# Reading a Mixed Surface: Mutations at the Syd Interface

A surface that is partly greasy and partly charged asks two things of a binder at once. The greasy part wants side chains that can shed water and press close. The charged part punishes any buried charge left without a partner, and here it carries both signs. The target is Syd, a SecY-interacting protein from a gammaproteobacterium, and the binder is a 63-residue miniprotein. Every structure and every binding outcome below was calculated by a model; none was measured.

Target sequence: MKELGTFVEATLQMYPTLWSVYDSNWRSPCEVGDPVEHNGAFAVPWRPSERFGADDFNGLERAFEAKIHPSVKDFYGMYWSGCLEAEAEEGHVSLILLWNPEDRDRLLENLIGHALTQKRTRTPLSIFFACTEPESNLYLAVNNSSGEVQLERPGYKPLRTVADSLANFLSRLKPAAPYLHPERSGLRSLFVR

Starting binder sequence: MARRRKYTKVERLEDGVLRAVAEDAISWIQFFPDGEALVFTVEYFRGPPWLGFEIIPEEEVFR

Computed backbone of the complex, before any changes:
Amino acid sequence: MKELGTFVEATLQMYPTLWSVYDSNWRSPCEVGDPVEHNGAFAVPWRPSERFGADDFNGLERAFEAKIHPSVKDFYGMYWSGCLEAEAEEGHVSLILLWNPEDRDRLLENLIGHALTQKRTRTPLSIFFACTEPESNLYLAVNNSSGEVQLERPGYKPLRTVADSLANFLSRLKPAAPYLHPERSGLRSLFVR
Amino acid sequence: MARRRKYTKVERLEDGVLRAVAEDAISWIQFFPDGEALVFTVEYFRGPPWLGFEIIPEEEVFR
């Protein structure tokens, strides 16, 4: 997915090293050094690391009894990474990515839980990929049938479409101050319910 | 099933949804008339944000 790659390159041009709170029991292939004190936390440096091989979402497709939209497979399959912070015209976006192999299992469980929620509320299947702002219950998902990006609230029908595709949505993003960066102060969202 | 998540603050929102704060997460809880609950959780106090969705019996939400 070249649009994610372009965004990662833009992020690294502005923020050459990213940081995560260190957890000796929660390590990633994308870590690039030893943990140190960084901006008020004991943190490990990392950079998005391309994934290789056929580690795909077969378990998820079996659980759904359906093919998952290719754009979502490409998105989650491309990197080992922490979340990437971004600004869209509509507001703040935190892209959810896979930190380690255990995160893939956690993603699968959570996507199944999301699908069960949608079955109960009789909403079309969608696959979440981003949060909007800290402490918000609004999230972004790909409609599995159309491939459109839509704004959602848990337990409700989609609020609105925000992009024609995940690729189109990603192409509009600008890097935002990452987690544990001094410039990360207040966040705002222009997403409406 | 054992519930590890212990909420330290719970507030009721205008639409009857509960917003519950835990050590490493915030949950929004909606109750269905049939005695189940949707628990939507954002985990981000200990790292990058992550989304969870659960449908469980309402008596298990705060267990």

In the starting model, the binder's fifth strand covered the greasy centre. Its Leu51 met target residues Ile96, Phe128, Cys131 and Tyr139, with Trp50 and Phe53 on either side. Around that centre lay charge pairs: binder Asp34 and Glu36 with target Arg120, and binder Glu43 with target Arg106. Binder Trp28 lay over target Glu135, Ser136 and Asn137.

Each mutant was built on the parent, meaning the best design so far. Its mutations were carried forward only if predicted binding improved.

## The edge near Glu135

The first mutation was Arg19Tyr, on the binder's second strand. What it produced, where the target was concerned, was far weaker predicted binding, so the parent stayed. Arg19 had made only light contact with target Glu135, and Tyr19 could not be placed reliably. Tyrosine has no positive charge to offer a glutamate, which may be part of the cost, though so light a contact hardly explains a loss this large.

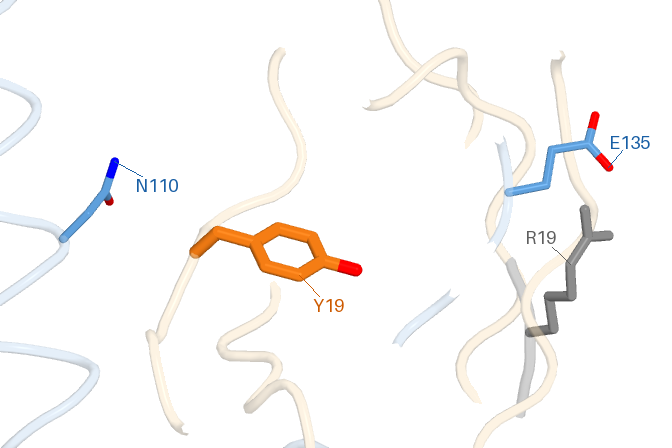
Arg19Tyr near target residues Asn110 and Glu135, with the old side chain gray, the new one orange and the target's residues blue. Each close-up shows one of several predicted models, with close polar atoms joined by dashes; the discussion ignores those that don't recur across predictions.

Next came Trp28Ser + Asp34Gln + Leu51Met. According to the prediction, this trio made the binder far worse at holding the target, and it was dropped. In the parent, Trp28 covered Glu135, Ser136 and Asn137, Asp34 paired with Arg120, and Leu51 sat in the greasy centre. None of the three replacements had a dependable position in the model. Serine is much smaller than tryptophan and glutamine carries no charge, so both changes plausibly hurt, but the trio cannot be divided into separate costs.

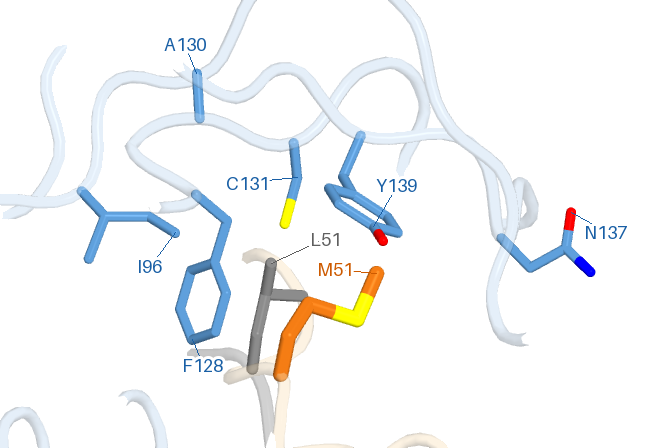
Leu51Met among target residues Ile96, Phe128, Ala130, Cys131, Asn137 and Tyr139.

## Along the fifth strand

Ile55Val trimmed a side chain toward the end of the fifth strand. Engagement of the target by this mutant persisted, in the model, about unchanged, and the parent stayed. Ile55 had rested against target Leu116; Val55 made only glancing contact with Gly113, Leu116, Thr117 and Arg120. Meanwhile the backbone of binder Phe53 gained a hydrogen bond to Asn110. Valine is only slightly smaller than isoleucine and just as greasy, which probably explains the small effect.

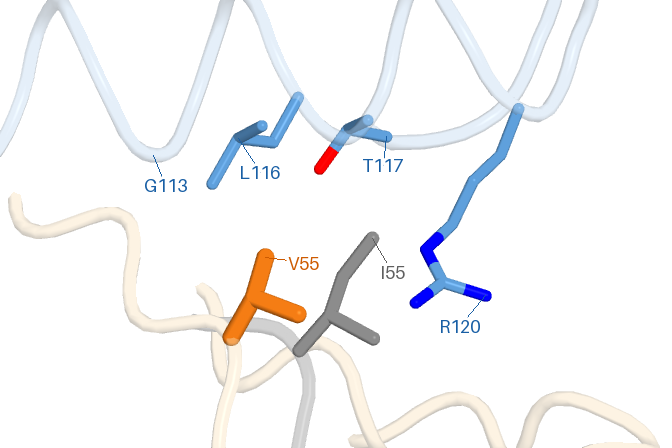
Ile55Val beside target residues Gly113, Leu116, Thr117 and Arg120.

Phe53Gly removed an entire aromatic ring from the same strand. Following this mutation, the target was predicted to be bound about as well as by the parent, which was kept. Phe53 had touched Gly113, His114, Phe128 and Tyr139, while Gly53 only grazed Gly113, His114 and Thr117. Elsewhere, binder Phe32 gained Thr121 and Ile55 gained Thr117, but Leu38 lost Pro154 and Tyr44 lost Pro134. The new contacts may have offset the missing ring; the model does not settle it.

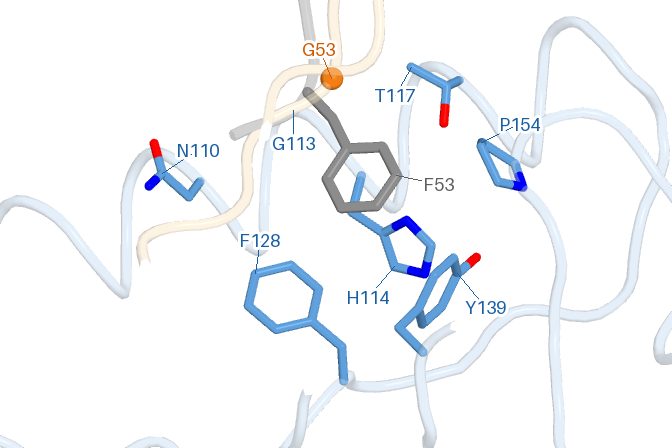
Phe53Gly near target residues Asn110, Gly113, His114, Thr117, Phe128, Tyr139 and Pro154.

Leu51Gly emptied the position at the middle of the greasy patch. What it produced, where the target was concerned, was weaker predicted binding, and the parent stayed. Leu51 had filled the space by Ile96, Phe128, Cys131 and Tyr139, and its backbone had bonded to Asn110. Gly51 kept only faint contact there, and that hydrogen bond was gone. Pro49 also lost Cys131, while Phe53 gained Pro154. Glycine has no side chain to bury, so a loss of greasy contact is the likely reason.

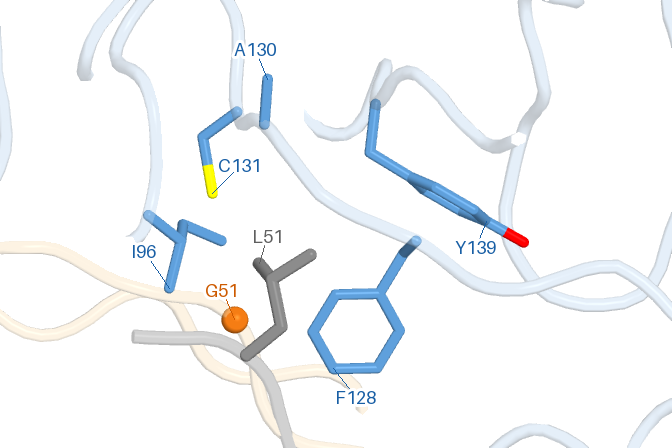
Leu51Gly among target residues Ile96, Phe128, Ala130, Cys131 and Tyr139.

## The Arg46 loop and the third strand

Arg46Gly changed a loop residue at the margin of the interface. According to the prediction, it made the binder neither noticeably better nor worse at holding the target, and the parent stayed. Arg46 had only brushed target Val21, Asp23 and Tyr179; Gly46 still brushed Val21 and Tyr179. An arginine beside an aspartate sounds valuable, but here the contact was slight, so there was probably little to lose.

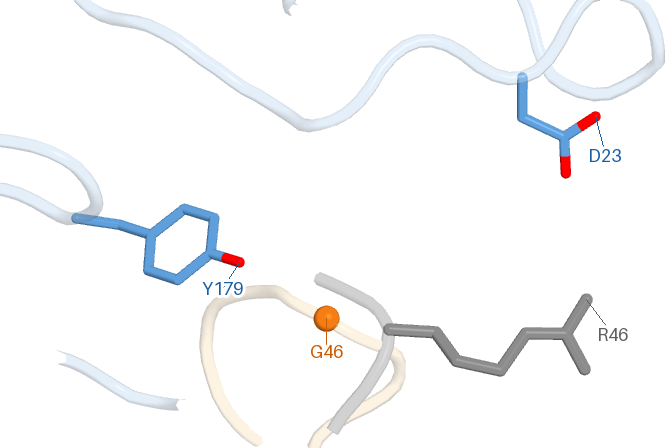
Arg46Gly near target residues Asp23 and Tyr179.

Ile26Arg put a positive charge on the third strand, close to target Glu135. Engagement of the target by this mutant waned severely in the prediction, and the parent stayed. Ile26 had rested on Glu135, whereas Arg26 touched Pro134 and Glu135 only lightly and formed no salt bridge. Farther away, Trp28 lost Glu135, Glu43 lost its salt bridge with Arg106, and Trp50 lost Ile96, although the backbone of Phe53 gained a bond to Asn110. Opposite charge alone evidently did not rescue the design; the long, charged side chain may have disturbed its neighbours.

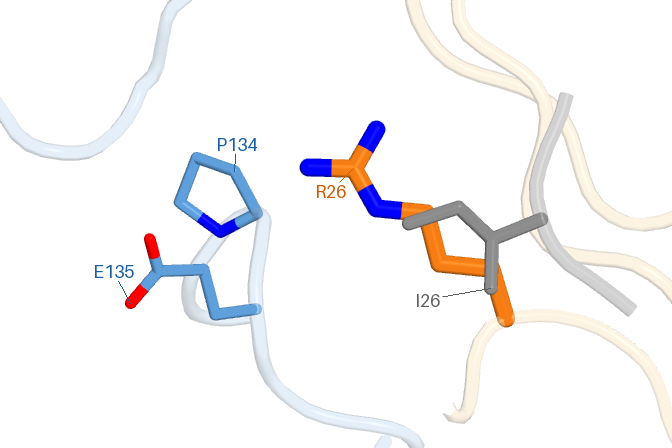
Ile26Arg beside target residues Pro134 and Glu135.

## Where the fifth strand begins

Trp50Met replaced a large aromatic side chain with a slimmer, flexible one. Following this mutation, the target was predicted to be bound better than by the parent, so Met50 was carried forward. Trp50 had covered target Ile96, Arg106 and Leu107. Met50 kept all three and added Phe128. Phe32 also gained Thr121, Phe45 gained Trp26, and Phe53 exchanged Gly113 for Thr117. Methionine is greasy without being bulky, which may have let it suit this mixed patch.

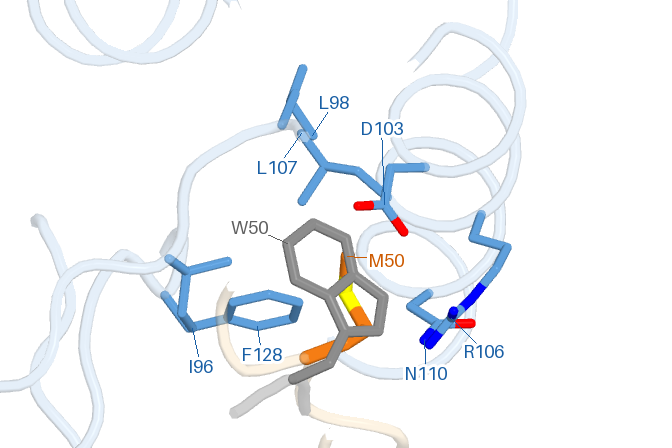
Trp50Met among target residues Ile96, Leu98, Asp103, Arg106, Leu107, Asn110 and Phe128.

On this new parent came Phe45His + Pro48Asn + Gly52Asn. What the trio produced, where the target was concerned, was tighter predicted binding, and all three mutations were carried forward. His45 kept Phe45's contact with target Trp26. Pro48 had touched Ser81, Gly82 and Leu97; Asn48 kept Gly82 and its side chain hydrogen-bonded to the backbone of Cys83. Asn52 rested firmly on Asn110, where Gly52 had only grazed it. Pro49 gained Cys83, while Phe53 lost Thr117. Polar asparagines can form hydrogen bonds that proline and glycine side chains cannot, a plausible benefit, but no single mutation can claim the gain.

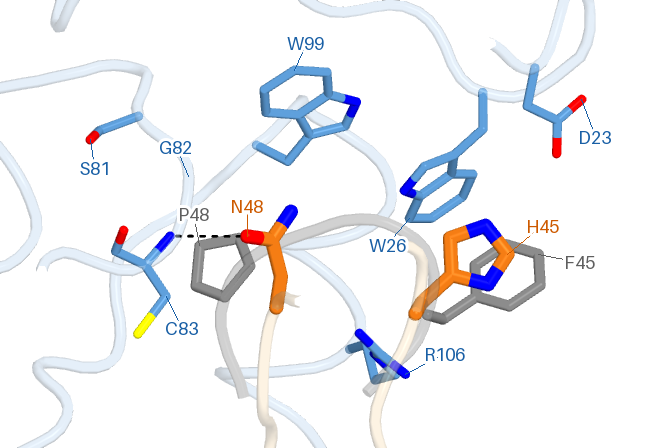
Phe45His and Pro48Asn near target residues Asp23, Trp26, Ser81, Gly82, Cys83, Trp99 and Arg106.

## Around Phe53 and Leu51

Asp24Ala + Trp28Glu + Phe53Met was next. According to the prediction, it made the binder worse at holding the target, and the parent stayed. Residue 24 had no steady contact before or after. Glu28 gained a hydrogen bond to Asn137 and a salt bridge with Arg153, but gave up Trp28's contacts with Glu135 and Ser136. Met53 kept His114, Phe128 and Tyr139 but lost Pro154. The new polar contacts perhaps did not repay the lost aromatic surface, though the three changes cannot be told apart.

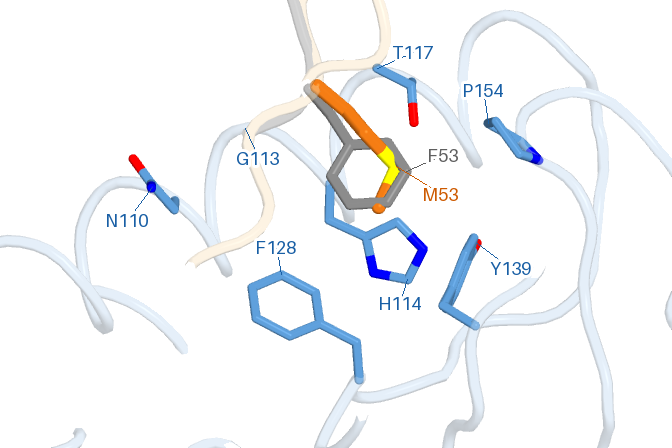
Phe53Met among target residues Asn110, Gly113, His114, Thr117, Phe128, Tyr139 and Pro154.

Ile26Leu + Phe32His + Leu51Met followed. Engagement of the target by this mutant waned drastically in the prediction, and the parent stayed. Yet the contacts looked respectable. Leu26 rested on Glu135, His32 hydrogen-bonded to Arg120 but lost Thr121, and Met51 kept Leu51's contacts and added Cys131. The edge did shift: Arg19 gave up its salt bridge with Glu135 for Tyr156 and the backbone of Gly155, while Trp28 left Glu135 and Ser136 for Pro154. These contacts do not account for so large a loss.

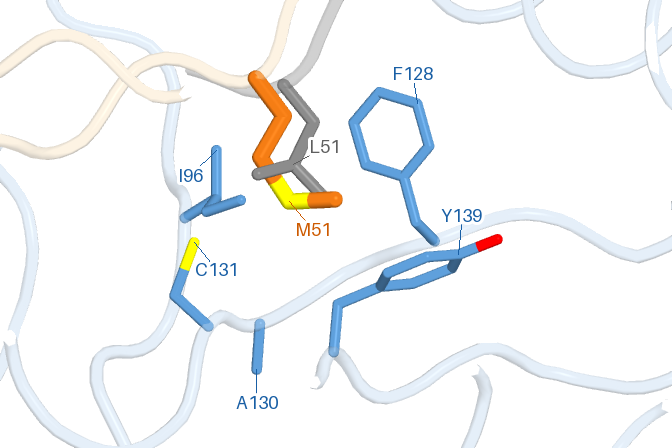
Leu51Met beside target residues Ile96, Phe128, Ala130, Cys131 and Tyr139.

## Between Arg120 and Thr117

Phe32Gln swapped an aromatic ring on the third strand for a polar chain. Following this mutation, the target was predicted to be bound about as well as by the parent, which was kept. Phe32 had lain against target Arg120 and Thr121, while Gln32 held no steady contact at all. Asp34 and Glu36 still offered negative charge to Arg120, which may be why the ring was not missed.

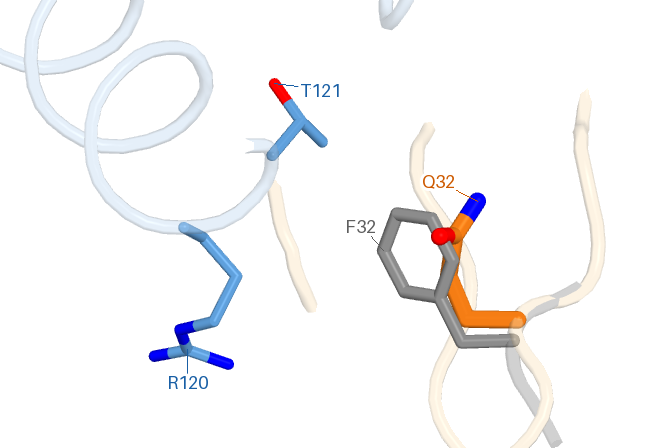
Phe32Gln near target residues Arg120 and Thr121.

Ile55Leu rearranged a greasy side chain without changing its size. What it produced, where the target was concerned, was essentially unaltered predicted binding, and the parent stayed. Both residues touched Thr117 and Arg120, and Phe53 regained Thr117. Leucine and isoleucine are equally greasy isomers, so a negligible effect is unsurprising.

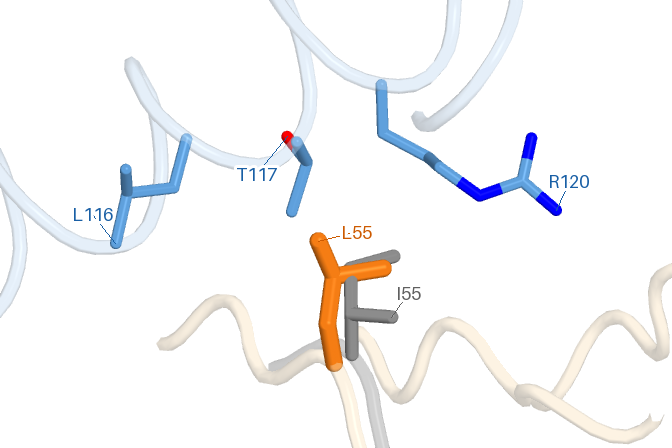
Ile55Leu beside target residues Leu116, Thr117 and Arg120.

Trp28Thr + Leu38Tyr + Phe53Gln altered three strands. According to the prediction, it made the binder worse at holding the target, and the parent stayed. Thr28 kept only Asn137. Tyr38 gained a hydrogen bond to Thr117 and touched Thr121, Pro154 and Gly155. Gln53 hydrogen-bonded to His114 but lost Phe128, Tyr139 and Pro154. Arg19's salt bridge with Glu135, Phe32's contact with Thr121 and Arg46's with Val21 also vanished. Lost greasy contact probably outweighed the new hydrogen bonds, with the blame still shared.

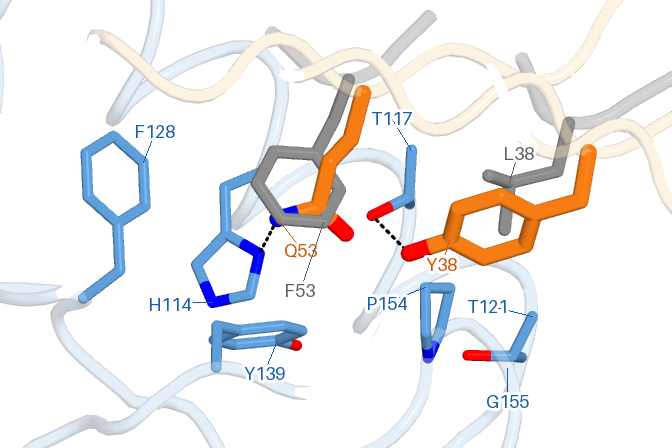
Leu38Tyr and Phe53Gln among target residues His114, Thr117, Thr121, Phe128, Tyr139, Pro154 and Gly155.

## The loops and the strand facing Asn110

Asp24Glu + Val42Ile + Arg46Glu came next. Engagement of the target by this mutant persisted about unchanged in the model, and the parent stayed. Arg46 had by now formed a salt bridge with target Asp23; Glu46 put like charge there instead, while keeping its backbone bond to Ser20 and its contacts with Val21 and Asp23. Glu24 grazed Phe191, Ile42 settled on Cys131, and Arg19 lost its bridge to Glu135. Ile42's added greasy contact may have offset the charge clash, but the trio hides any such balance.

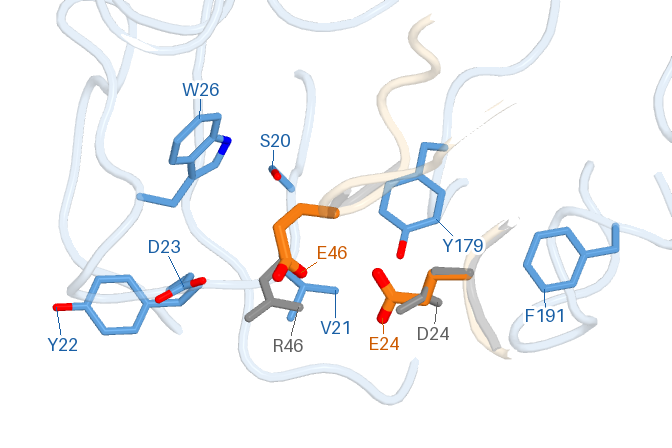
Asp24Glu and Arg46Glu near target residues Ser20, Val21, Tyr22, Asp23, Trp26, Tyr179 and Phe191.

Asn52Val exchanged a polar side chain for a greasy one on the fifth strand. Following this mutation, the target was predicted to be bound about as well as by the parent, which was kept. Val52 only skimmed Asn110, where Asn52 had rested firmly, and Leu51's backbone lost its bond to that residue. Met50, however, gained contact with Asn110, which may have made up the difference.

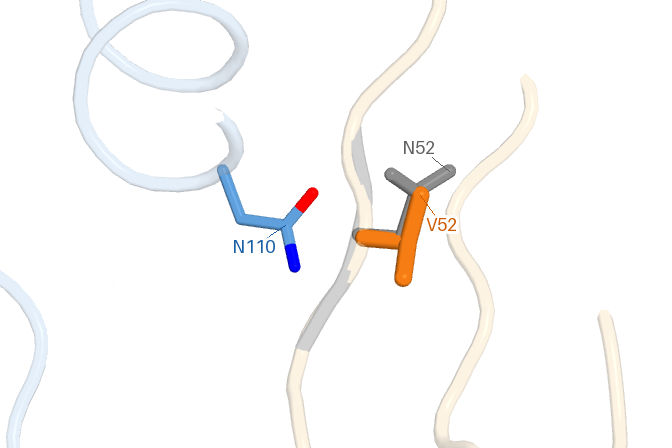
Asn52Val beside target residue Asn110.

The best design was therefore the parent carrying Trp50Met, Phe45His, Pro48Asn and Gly52Asn, predicted to bind far better than the starting binder.

Best binder sequence: MARRRKYTKVERLEDGVLRAVAEDAISWIQFFPDGEALVFTVEYHRGNPMLNFEIIPEEEVFR

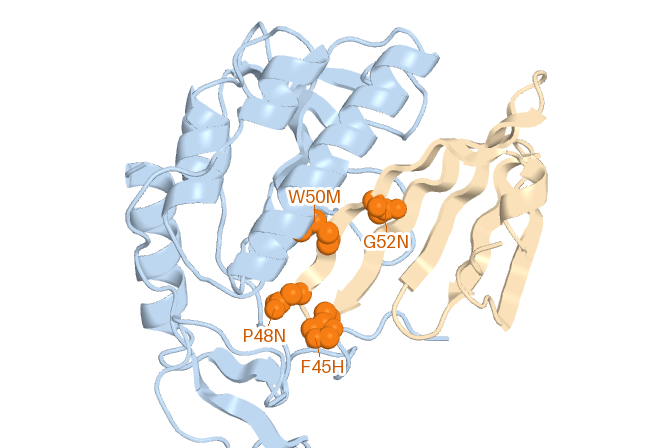
The whole complex, target pale blue and binder pale orange, with the side chains that differ from the start shown as orange spheres.

## What this target wants from a binder

The predictions favor a greasy side chain at binder position 51, over target Ile96, Phe128 and Tyr139. Leucine served, and glycine cost binding on its own. Methionine appeared only in two failing trios, so it is suspect rather than excluded. At position 50, slim, flexible methionine was favored over tryptophan.

Near target Glu135, the predictions favor keeping Arg19 and avoiding arginine at 26. Arg19's salt bridge itself seems less critical, since one mutant lost it without a predicted penalty. Trp28 looks worth keeping: serine, glutamate and threonine all came with losses, though always in company. The acids facing Arg106 and Arg120 make sensible charge pairs, but only Asp34 was ever changed, and never alone.

His45, Asn48 and Asn52 were favored as a group. Valine later matched asparagine at 52, so that side chain is probably not essential.

Other positions were forgiving. Position 55 accepted valine or leucine, 32 accepted glutamine, and 46 accepted glycine. Position 53 tolerated glycine in the starting design, while its methionine and glutamine versions came only within weaker trios. What the predictions warn against is emptying the greasy centre, or trusting a new charge or hydrogen bond to pay for lost contact elsewhere.